# Fitting an antibody to PAP11

The surface of Arabidopsis PAP11 (probable plastid-lipid-associated protein 11, chloroplastic) covered by this antibody Fv spans helices, strands and the loops between them. It mixes acidic and basic side chains with aromatic and aliphatic ones.

Target sequence: CSIFANPAQRAKRKLLELISEEDRGLRTQKDPKKRDEIVNAIESMTVIGRSSITTDDSLSATWRLLWTTEKEQLFIIEKAGLFGTTAGDVLQVIDVNKRILNNVITFPPDGVFFVRSDIDIASPQRVNFRFNSAVLRGKNWELPLPPFGKGWFENVYMDGEIRVAKDIRGDYLIVDRAPYNWTESFV

Starting antibody: VH: QVQLQESGPGLVKPSQTLSLTCTVSGYTFTSYYIHWVRQAPGQGLEWMGSINPSGGSTSYNQKFKDRLTISKDTSKNQVVLTMTNMDPVDTATYYCARDSGWDLFYYGMDVWGHGTLVTVSS VL: DIVMTQTPLSLPVTPGEPASISCRASQSVSSYLAWYQQKPGQAPRLLIYDASNRATGIPPRFSGSGYGTDFTLTINNIESEDAAYYFCQQYDNWPYTFGEGTKVEIK

Here is the predicted structure of the unmutated complex.
């Protein structure tokens, strides 16, 4: 019997199980009962993470999407097949010391859509961001897109494996630490 | 042309359930969040909640969480506000409004419905 | 909840002159503040977002300024059509909250 799992680790395991077969959120878009179940589990994680500092150096990482309610990311993931590919890893690349955040959608083998942002730490759990540029890039070509907007997100829970966030619009993001580093500098 | 139009009953008895519908036209329904805001007669504005119509994700003012539900019907381009256990203090004009931002961004509510007055009285 | 306090609550104005409305937040809202105009019997109309950016179609006589807790809407060269209620709204933290409004009326 597993008496070593504390209530926090049990809540985390429950959340991860709830999202594991939801296709990063595509299946949940059509299932409000499942969505509510996941949101309730996020609220439990929020309570566990209350008062923690989630904006220190450990926030610097390549984060990989596990689940989201964000409609533009899900639209792009869903429609990748129209371009002869499947969306690969969806990433949030953060470097707190350099004050940068890049949102990345990969389209193997060579495609990428990424949005470059400046960030600043507003509080122990809140990050402000301002969008600088967006790029759609293939093997031998690049199409810059107009920049727009700014906002914030709060990391309501973070540990060595996962991060759970809410944003200014009330959307949710659950990510894990990728076992690799992504950089925008390649051919 | 972008339009939002609220519809529903103008009179509701105490303890009954209110159902209001916001019908949108002139733009892609799933592209913009919809907010509900109410205004009691002679009073200021009160944000009630919002919905992302793409996935149905909602945010609620905790004041209303126990009795407020916001839902959508994509086939009809509609967002529905349901509020249980109505009380005379809930008498207000109820507005739906479109959020002008792209995901993670908020640029204010740029298009509003005309509002519908709901009176809660016996 | 973040309380938004507007002053004055009533503002008589003379056409052609400037007018200013103050909005104070009970805690910092950074630049996450919008201003709305509401004429009698009508829905609110977005004037300013992000504290200082005019919404599409808003005349340049409307301007916003401020950061943190203190914000100002300025209407230069008041016109008779500017008689209305004006509301600030913070969107820094849930729930989004509005000020109680300022009634601007022509003397």
């Amino acid at each position: 019997c597993s008496i070593f799992a504390n209530p926090a680790q049990r809540a985390k395991r429950k959340l991860l199980e709830l999202i594991s077969e939801e296709d990063r959120g595509l299946r949940t878009q059509k299932d409000p009962k499942k969505r509510d179940e996941i949101v309730n589990a996020i609220e439990s994680m929020t309570v566990i993470g209350r008062s923690s500092i989630t904006t220190d150096d450990s926030l610097s990482a390549t984060w990989r999407l596990l689940w989201t309610t964000e409609k533009e990311q899900l639209f792009i993931i869903e429609k990748a097949g129209l371009f002869g590919t499947t969306a690969g890893d969806v990433l949030q690349v953060i470097d707190v010391n350099k004050r940068i955040l890049n949102n990345v959608i990969t389209f193997p083998p060579d495609g990428v859509f990424f949005v470059r942002s400046d960030i600043d730490i507003a509080s122990p759990q809140r990050v402000n961001f301002r969008f600088n540029s967006a790029v759609l890039r293939g093997k031998n070509w690049e199409l810059p897109l107009p920049p727009f907007g700014k906002g914030w997100f709060e990391n309501v829970y973070m540990d060595g494996e996962i991060r759970v966030a809410k944003d200014i619009r009330g959307d949710y993001l659950i990510v894990d630490r990728a076992p690799y580093n992504w950089t925008e500098s390649f051919v | 042309q972008v339009q939002l139009q609220e519809s529903g009953p103008g009179l509701v008895k105490p303890s009954q359930t209110l159902s209001l519908t916001c019908t949108v036209s002139g733009y892609t329904f799933t592209s913009y969040y919809i907010h509900w805001v109410r205004q009691a007669p002679g009073q200021g504005l009160e944000w009630m909640g919002s919905i992302n119509p793409s996935g149905g994700s909602t945010s609620y003012n905790q004041k209303f969480k126990d009795r407020l539900t916001i839902s959508k019907d994509t086939s009809k381009n509609q967002v529905v506000l349901t509020m249980t256990n109505m009380d005379p203090v809930d008498t207000a004009t109820y507005y739906c409004a479109r959020d002008s931002g792209w995901d993670l961004f908020y640029y204010g509510m740029d298009v509003w419905g005309h509002g519908t007055l709901v009176t809660v009285s016996s | 909840d973040i309380v938004m306090t507007q002053t004055p609550l009533s503002l008589p104005v003379t056409p052609g002159e400037p007018a200013s409305i103050s909005c104070r937040a009970s805690q910092s809202v950074s630049s996450y503040l919008a201003w709305y105009q509401q004429k009698p019997g009508q829905a609110p109309r977005l004037l300013i977002y992000d504290a200082s950016n005019r919404a599409t179609g808003i005349p340049p006589r409307f301007s916003g300024s401020g950061y943190g807790t203190d914000f100002t809407l300025t209407i230069n060269n008041i016109e008779s059509e500017d008689a209305a209620y004006y509301f600030c709204q913070q969107y820094d933290n849930w729930p989004y909250t509005f000020g109680e409004g300022t009634k601007v009326e022509i003397k």

All structures and outcomes here were computed, not measured, with each effect judged by comparing predicted interfaces. Antibody residues carry H: or L: for the heavy or light chain, target residues have no prefix, and numbering is sequential along each chain. Each design was built on the current lead, the best one up to that point.

## The heavy chain's CDR-H3 and CDR-H2 loops

The first design carried H:Trp102→Tyr/H:Leu104→Ile and was predicted to bind as poorly as the starting antibody. It put a smaller aromatic ring and a differently branched side chain into CDR-H3. Neither antibody could be placed reliably on PAP11, so there were no trustworthy contacts to compare.

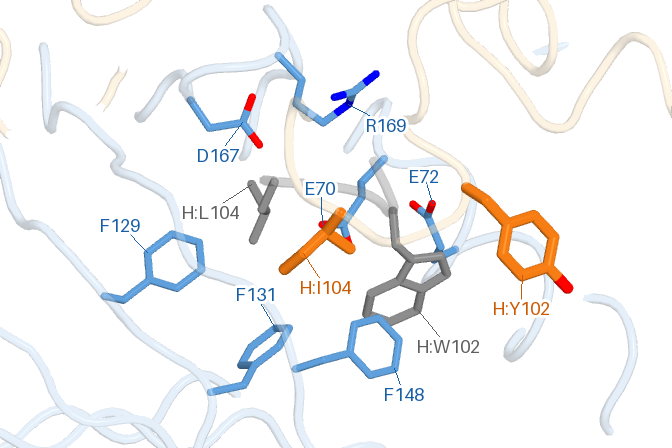
H:Trp102→Tyr/H:Leu104→Ile, with old side chains in gray, new ones in orange and target residues, including Glu70, Glu72 and Phe148, in blue. Each close-up shows one of several predicted models, with close polar atoms joined by dashes; only those that persist from model to model count as bonds in the text.

The model suggested that H:Trp102→Tyr/H:Asp103→Ser left affinity where it was. Removing a negative charge beside the smaller ring left the binding position unresolved.

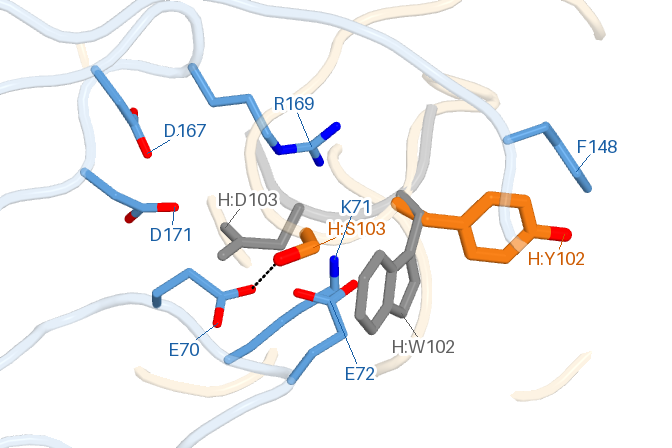
H:Trp102→Tyr/H:Asp103→Ser, shown with target Lys71, Glu72 and Arg169.

H:Ser50→Trp/H:Trp102→Tyr was expected to leave the complex as weak as before. The added bulk in CDR-H2 brought no convincing fit.

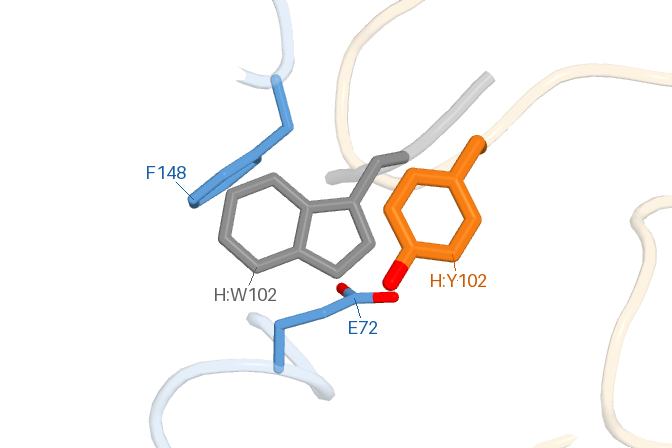
The H:Trp102→Tyr mutation, shown with target Glu72 and Phe148.

Next came H:Trp102→Tyr/H:Leu104→Phe, a predicted binder no tighter or looser than the current lead. An extra aromatic ring in CDR-H3 did not settle the placement, and the starting antibody stayed in front.

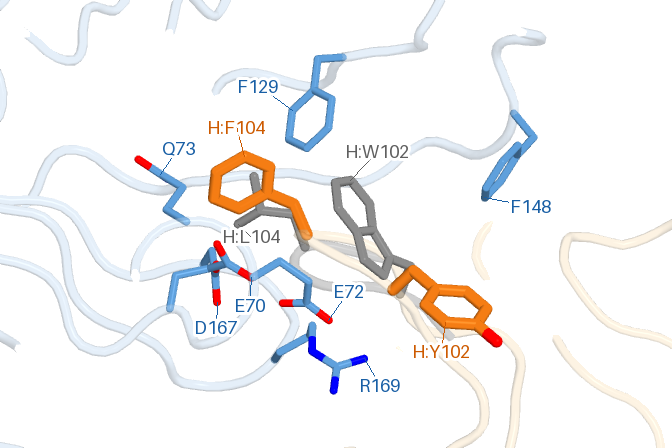
H:Trp102→Tyr/H:Leu104→Phe, shown with target Glu70, Phe129 and Phe148.

## CDR-L1 alongside the heavy-chain loops

The model suggested that H:Trp102→Tyr/L:Ser30→Asp/L:Ser31→Asp raised affinity, and this design became the current lead. Since H:Tyr102 had not helped in any earlier combination, the new negative charges in CDR-L1 were a plausible cause. They were not tested alone, however, and the geometry remained too uncertain to identify their partners.

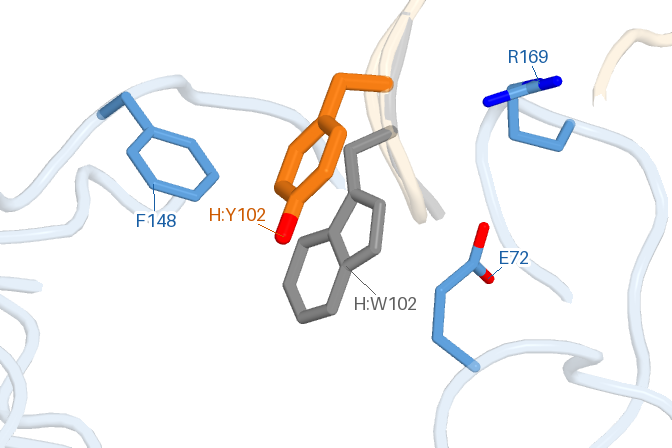
The H:Trp102→Tyr mutation, shown with target Glu72, Phe148 and Arg169.

H:Asp103→Lys/L:Asp30→Ser/L:Asp31→Ser was expected to weaken the complex. It reversed a charge in CDR-H3 and removed the CDR-L1 aspartates. Without dependable contacts, either change could have been responsible.

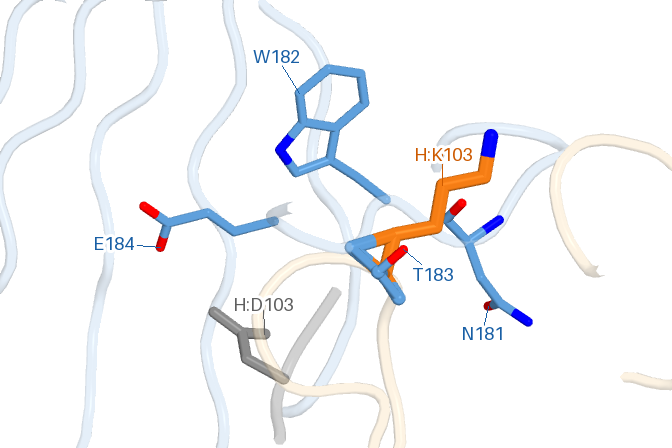
H:Asp103→Lys, with the old binder laid onto the new pose beside target Asn181, Trp182 and Glu184.

With H:Ser57→Tyr/L:Asp30→Ser/L:Asp31→Ser, the result was a looser predicted binder than the current lead. A tyrosine in CDR-H2 apparently could not make up for the missing aspartates in this poorly defined complex.

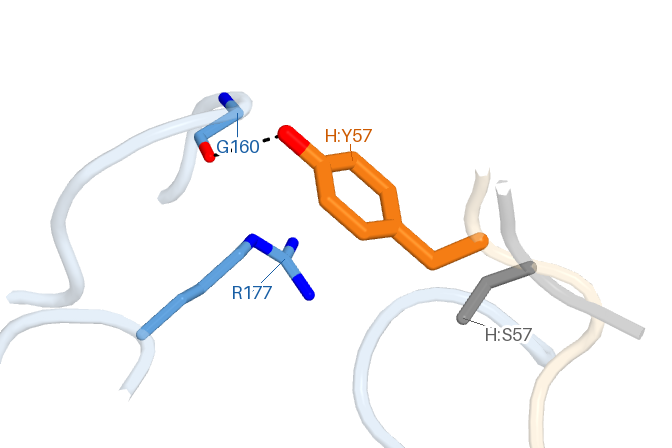
H:Ser57→Tyr, with the old binder laid onto the new pose beside target Gly160 and Arg177.

According to the model, H:Asp103→Trp/L:Asp30→Ser/L:Asp31→Ser left affinity about where it was, so the current lead stayed. The placement was still uncertain, but breaking even suggested that a large aromatic side chain at H:103 offset the loss of the light-chain charges.

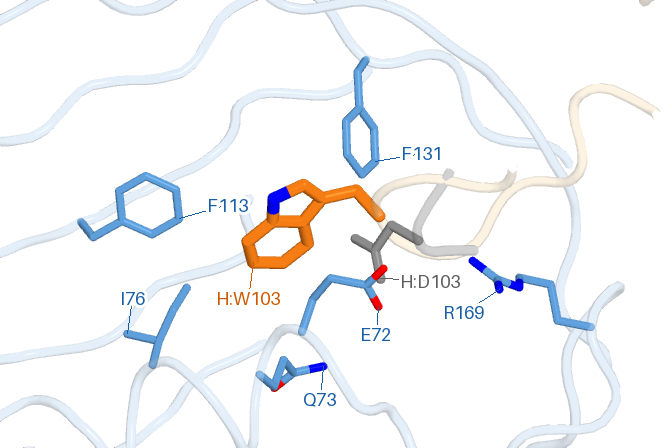
H:Asp103→Trp, shown with target Glu72, Ile76 and Phe113.

H:Asp103→Asn/L:Asp30→Ser/L:Asp31→Ser was expected to make the complex weaker. Asparagine keeps roughly the shape of aspartate without its charge, so neutralizing H:103 seemed insufficient to explain what tryptophan had done. No reliable structure was available to check this.

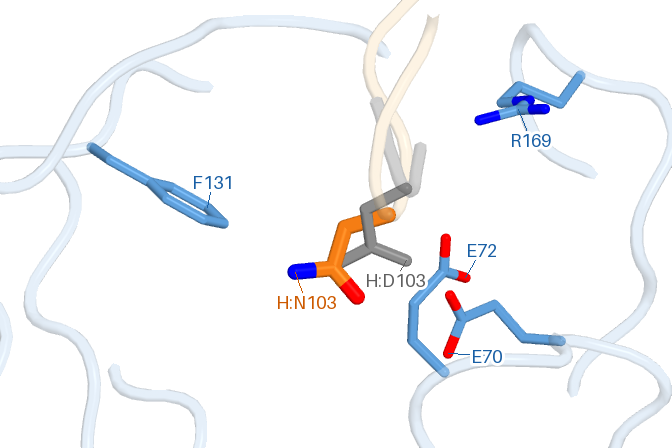
H:Asp103→Asn, shown with target Glu70, Glu72 and Arg169.

The design with H:Asp103→Arg/L:Asp30→Ser/L:Asp31→Ser was computed to bind more loosely than the current lead, again with no settled position. On this same background, lysine, asparagine and arginine had all fallen short of tryptophan, which pointed to a preference for a broad hydrophobic ring.

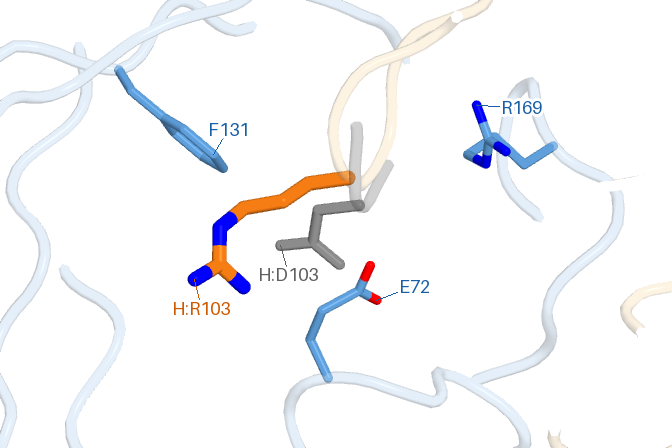
H:Asp103→Arg, shown with target Glu72, Phe131 and Arg169.

## Around the target's Glu72 and Arg169

The model suggested that H:Ser57→Tyr/H:Tyr102→Asp/H:Asp103→Trp/L:Asp92→Asn left affinity far higher than before. This design, which kept both CDR-L1 aspartates, became the current lead and was the first with a well-defined position on PAP11.

H:Trp103 lay against Glu72, Ile76 and Phe148 and made a backbone hydrogen bond to Glu72. An indole plausibly suited this partly hydrophobic site better than an aspartate, which Glu72 could repel. H:Tyr57 rested against Arg35, Val39, Trp67 and Thr69, covering a patch probably too wide for serine. In CDR-L3, L:Asn92 hydrogen-bonded to Arg126 through both backbone and side chain, while H:Asp102 in CDR-H3 only grazed Glu72 and Arg169. Because the mutations arrived together, none could take sole credit.

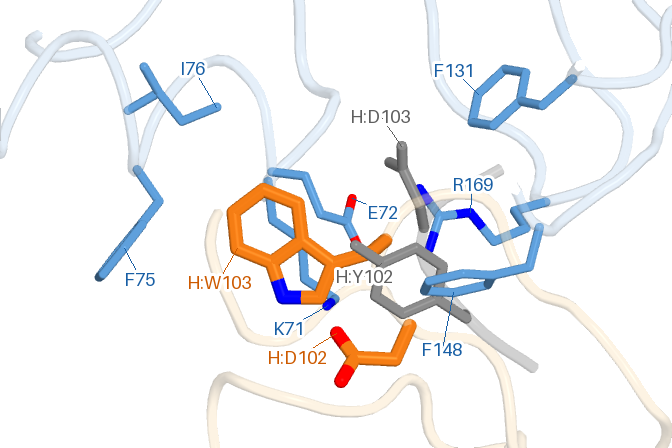
H:Tyr102→Asp/H:Asp103→Trp, shown with target Glu72, Ile76, Phe148 and Arg169.

H:Asp102→Ser was expected to leave the strength of the complex essentially unchanged, and it was not kept. Serine sat against Glu72, which the aspartate had only brushed. Elsewhere, H:Lys65 gained a salt bridge with Glu43, H:Phe105 met Phe129, and H:Tyr107 reached Phe148 as H:Trp103 lost touch with it. These shifts may have balanced out, and a negative charge at H:102 appeared dispensable.

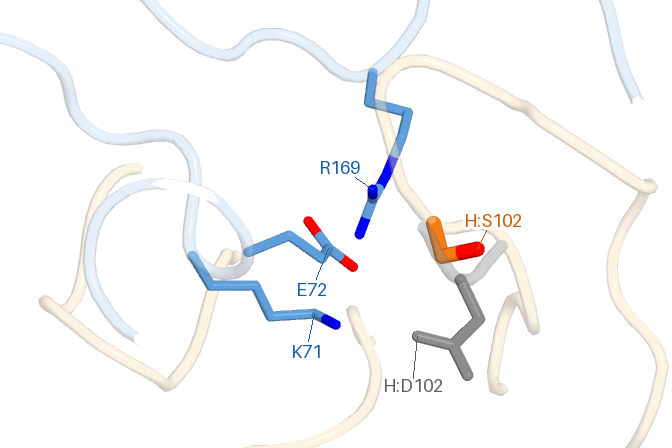
H:Asp102→Ser, shown with target Lys71, Glu72 and Arg169.

## The strands around Trp152 and Lys166

The next design carried H:Ser59→Asn/L:Tyr32→Trp and was a tighter predicted binder than the current lead, which it replaced. H:Ser59 had made only glancing contact with Lys166 and Gly170, whereas the longer asparagine hydrogen-bonded to Lys166.

L:Tyr32 had lain against Gly151, Trp152 and Ile168, with a hydrogen bond to the Gly151 backbone. Tryptophan gave up that bond but kept the packing and extended it to Asn128 and Lys150. The gain could have come from this wider coverage, from the bond to Lys166, or from both.

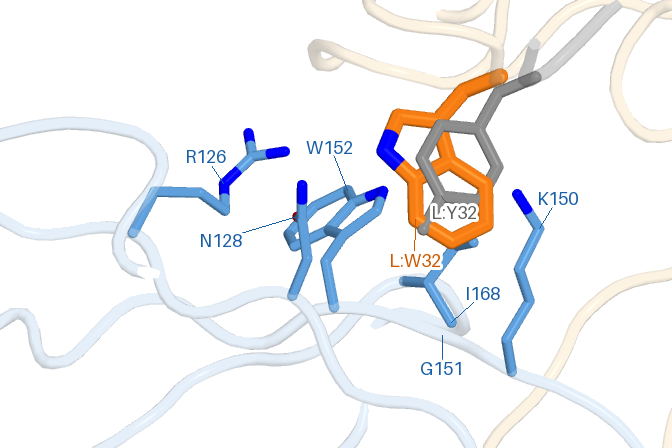
L:Tyr32→Trp, shown with target Asn128, Lys150, Gly151, Trp152 and Ile168.

The model suggested that H:Trp103→Tyr/L:Trp32→Tyr lowered affinity, so both tryptophans stayed. In the current lead, H:Trp103 nestled against Glu72, Ile76, Phe113 and Phe148. Tyrosine merely skimmed Glu72, Phe131 and Arg169, and the backbone hydrogen bond to Glu72 disappeared.

L:Tyr32 hydrogen-bonded to Asn128 and the Gly151 backbone but no longer packed against Asn128 or Lys150. Farther away, H:Ser54 lost its hydrogen bond to Gln29, and L:Trp94 lost its packing against Gly170. The smaller rings probably filled their sites less well, although the two effects could not be separated.

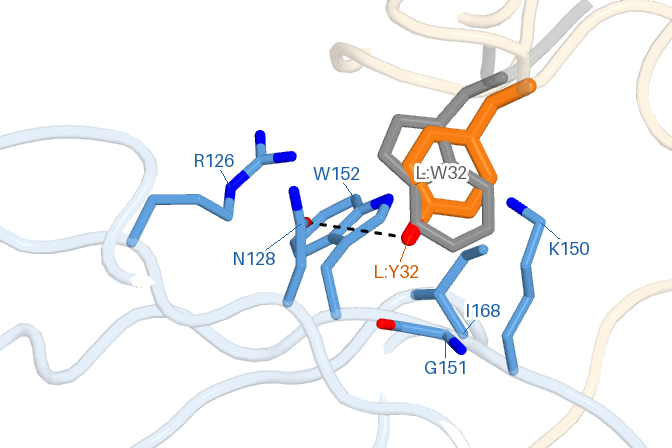
L:Trp32→Tyr, shown with target Asn128, Lys150, Gly151, Trp152 and Ile168.

## The whole interface

The best design overall carried H:Ser57→Tyr/H:Ser59→Asn/H:Trp102→Asp/H:Asp103→Trp and L:Ser30→Asp/L:Ser31→Asp/L:Tyr32→Trp/L:Asp92→Asn. It was predicted to bind far better than the starting antibody, with a confidently modelled interface.

Final antibody: VH: QVQLQESGPGLVKPSQTLSLTCTVSGYTFTSYYIHWVRQAPGQGLEWMGSINPSGGYTNYNQKFKDRLTISKDTSKNQVVLTMTNMDPVDTATYYCARDSGDWLFYYGMDVWGHGTLVTVSS VL: DIVMTQTPLSLPVTPGEPASISCRASQSVDDWLAWYQQKPGQAPRLLIYDASNRATGIPPRFSGSGYGTDFTLTINNIESEDAAYYFCQQYNNWPYTFGEGTKVEIK

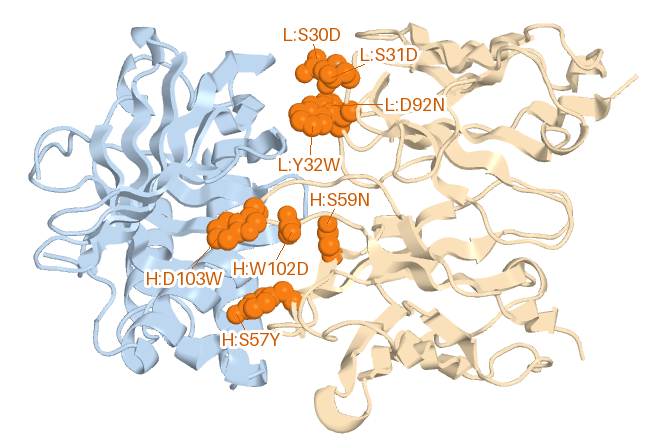
The whole final complex, with PAP11 in pale blue, the antibody in pale orange and side chains that differ from the start as orange spheres.

The predictions favored large aromatic side chains on separate patches of PAP11: tryptophan at H:103 against Ile76, Phe113 and Phe148, tyrosine at H:57 against Arg35, Val39 and Trp67, and tryptophan at L:32 across Lys150, Gly151 and Trp152. Unchanged residues completed the packing, with H:Leu104 on Phe129, H:Phe105 on Phe148, and H:Tyr106, L:Tyr91 and L:Trp94 around Ile168.

Around these rings, the predictions favored short polar partners. L:Asp30 hydrogen-bonded to Asn128 and L:Asp31 formed a salt bridge with Lys150, a possible reason why an acidic CDR-L1 fared well. Asparagines at H:59 and L:92 engaged Lys166 and Arg126, while H:102 accepted either aspartate or serine.

The changes to avoid, by these predictions, were shrinking the H:103 and L:32 tryptophans together to tyrosine, and removing the CDR-L1 aspartates with aspartate, asparagine, lysine or arginine at H:103. Most mutations were tested in groups, so the best-supported choice was the combination: broad rings on the target's hydrophobic patches, with acidic or amide side chains facing its nearby basic residues.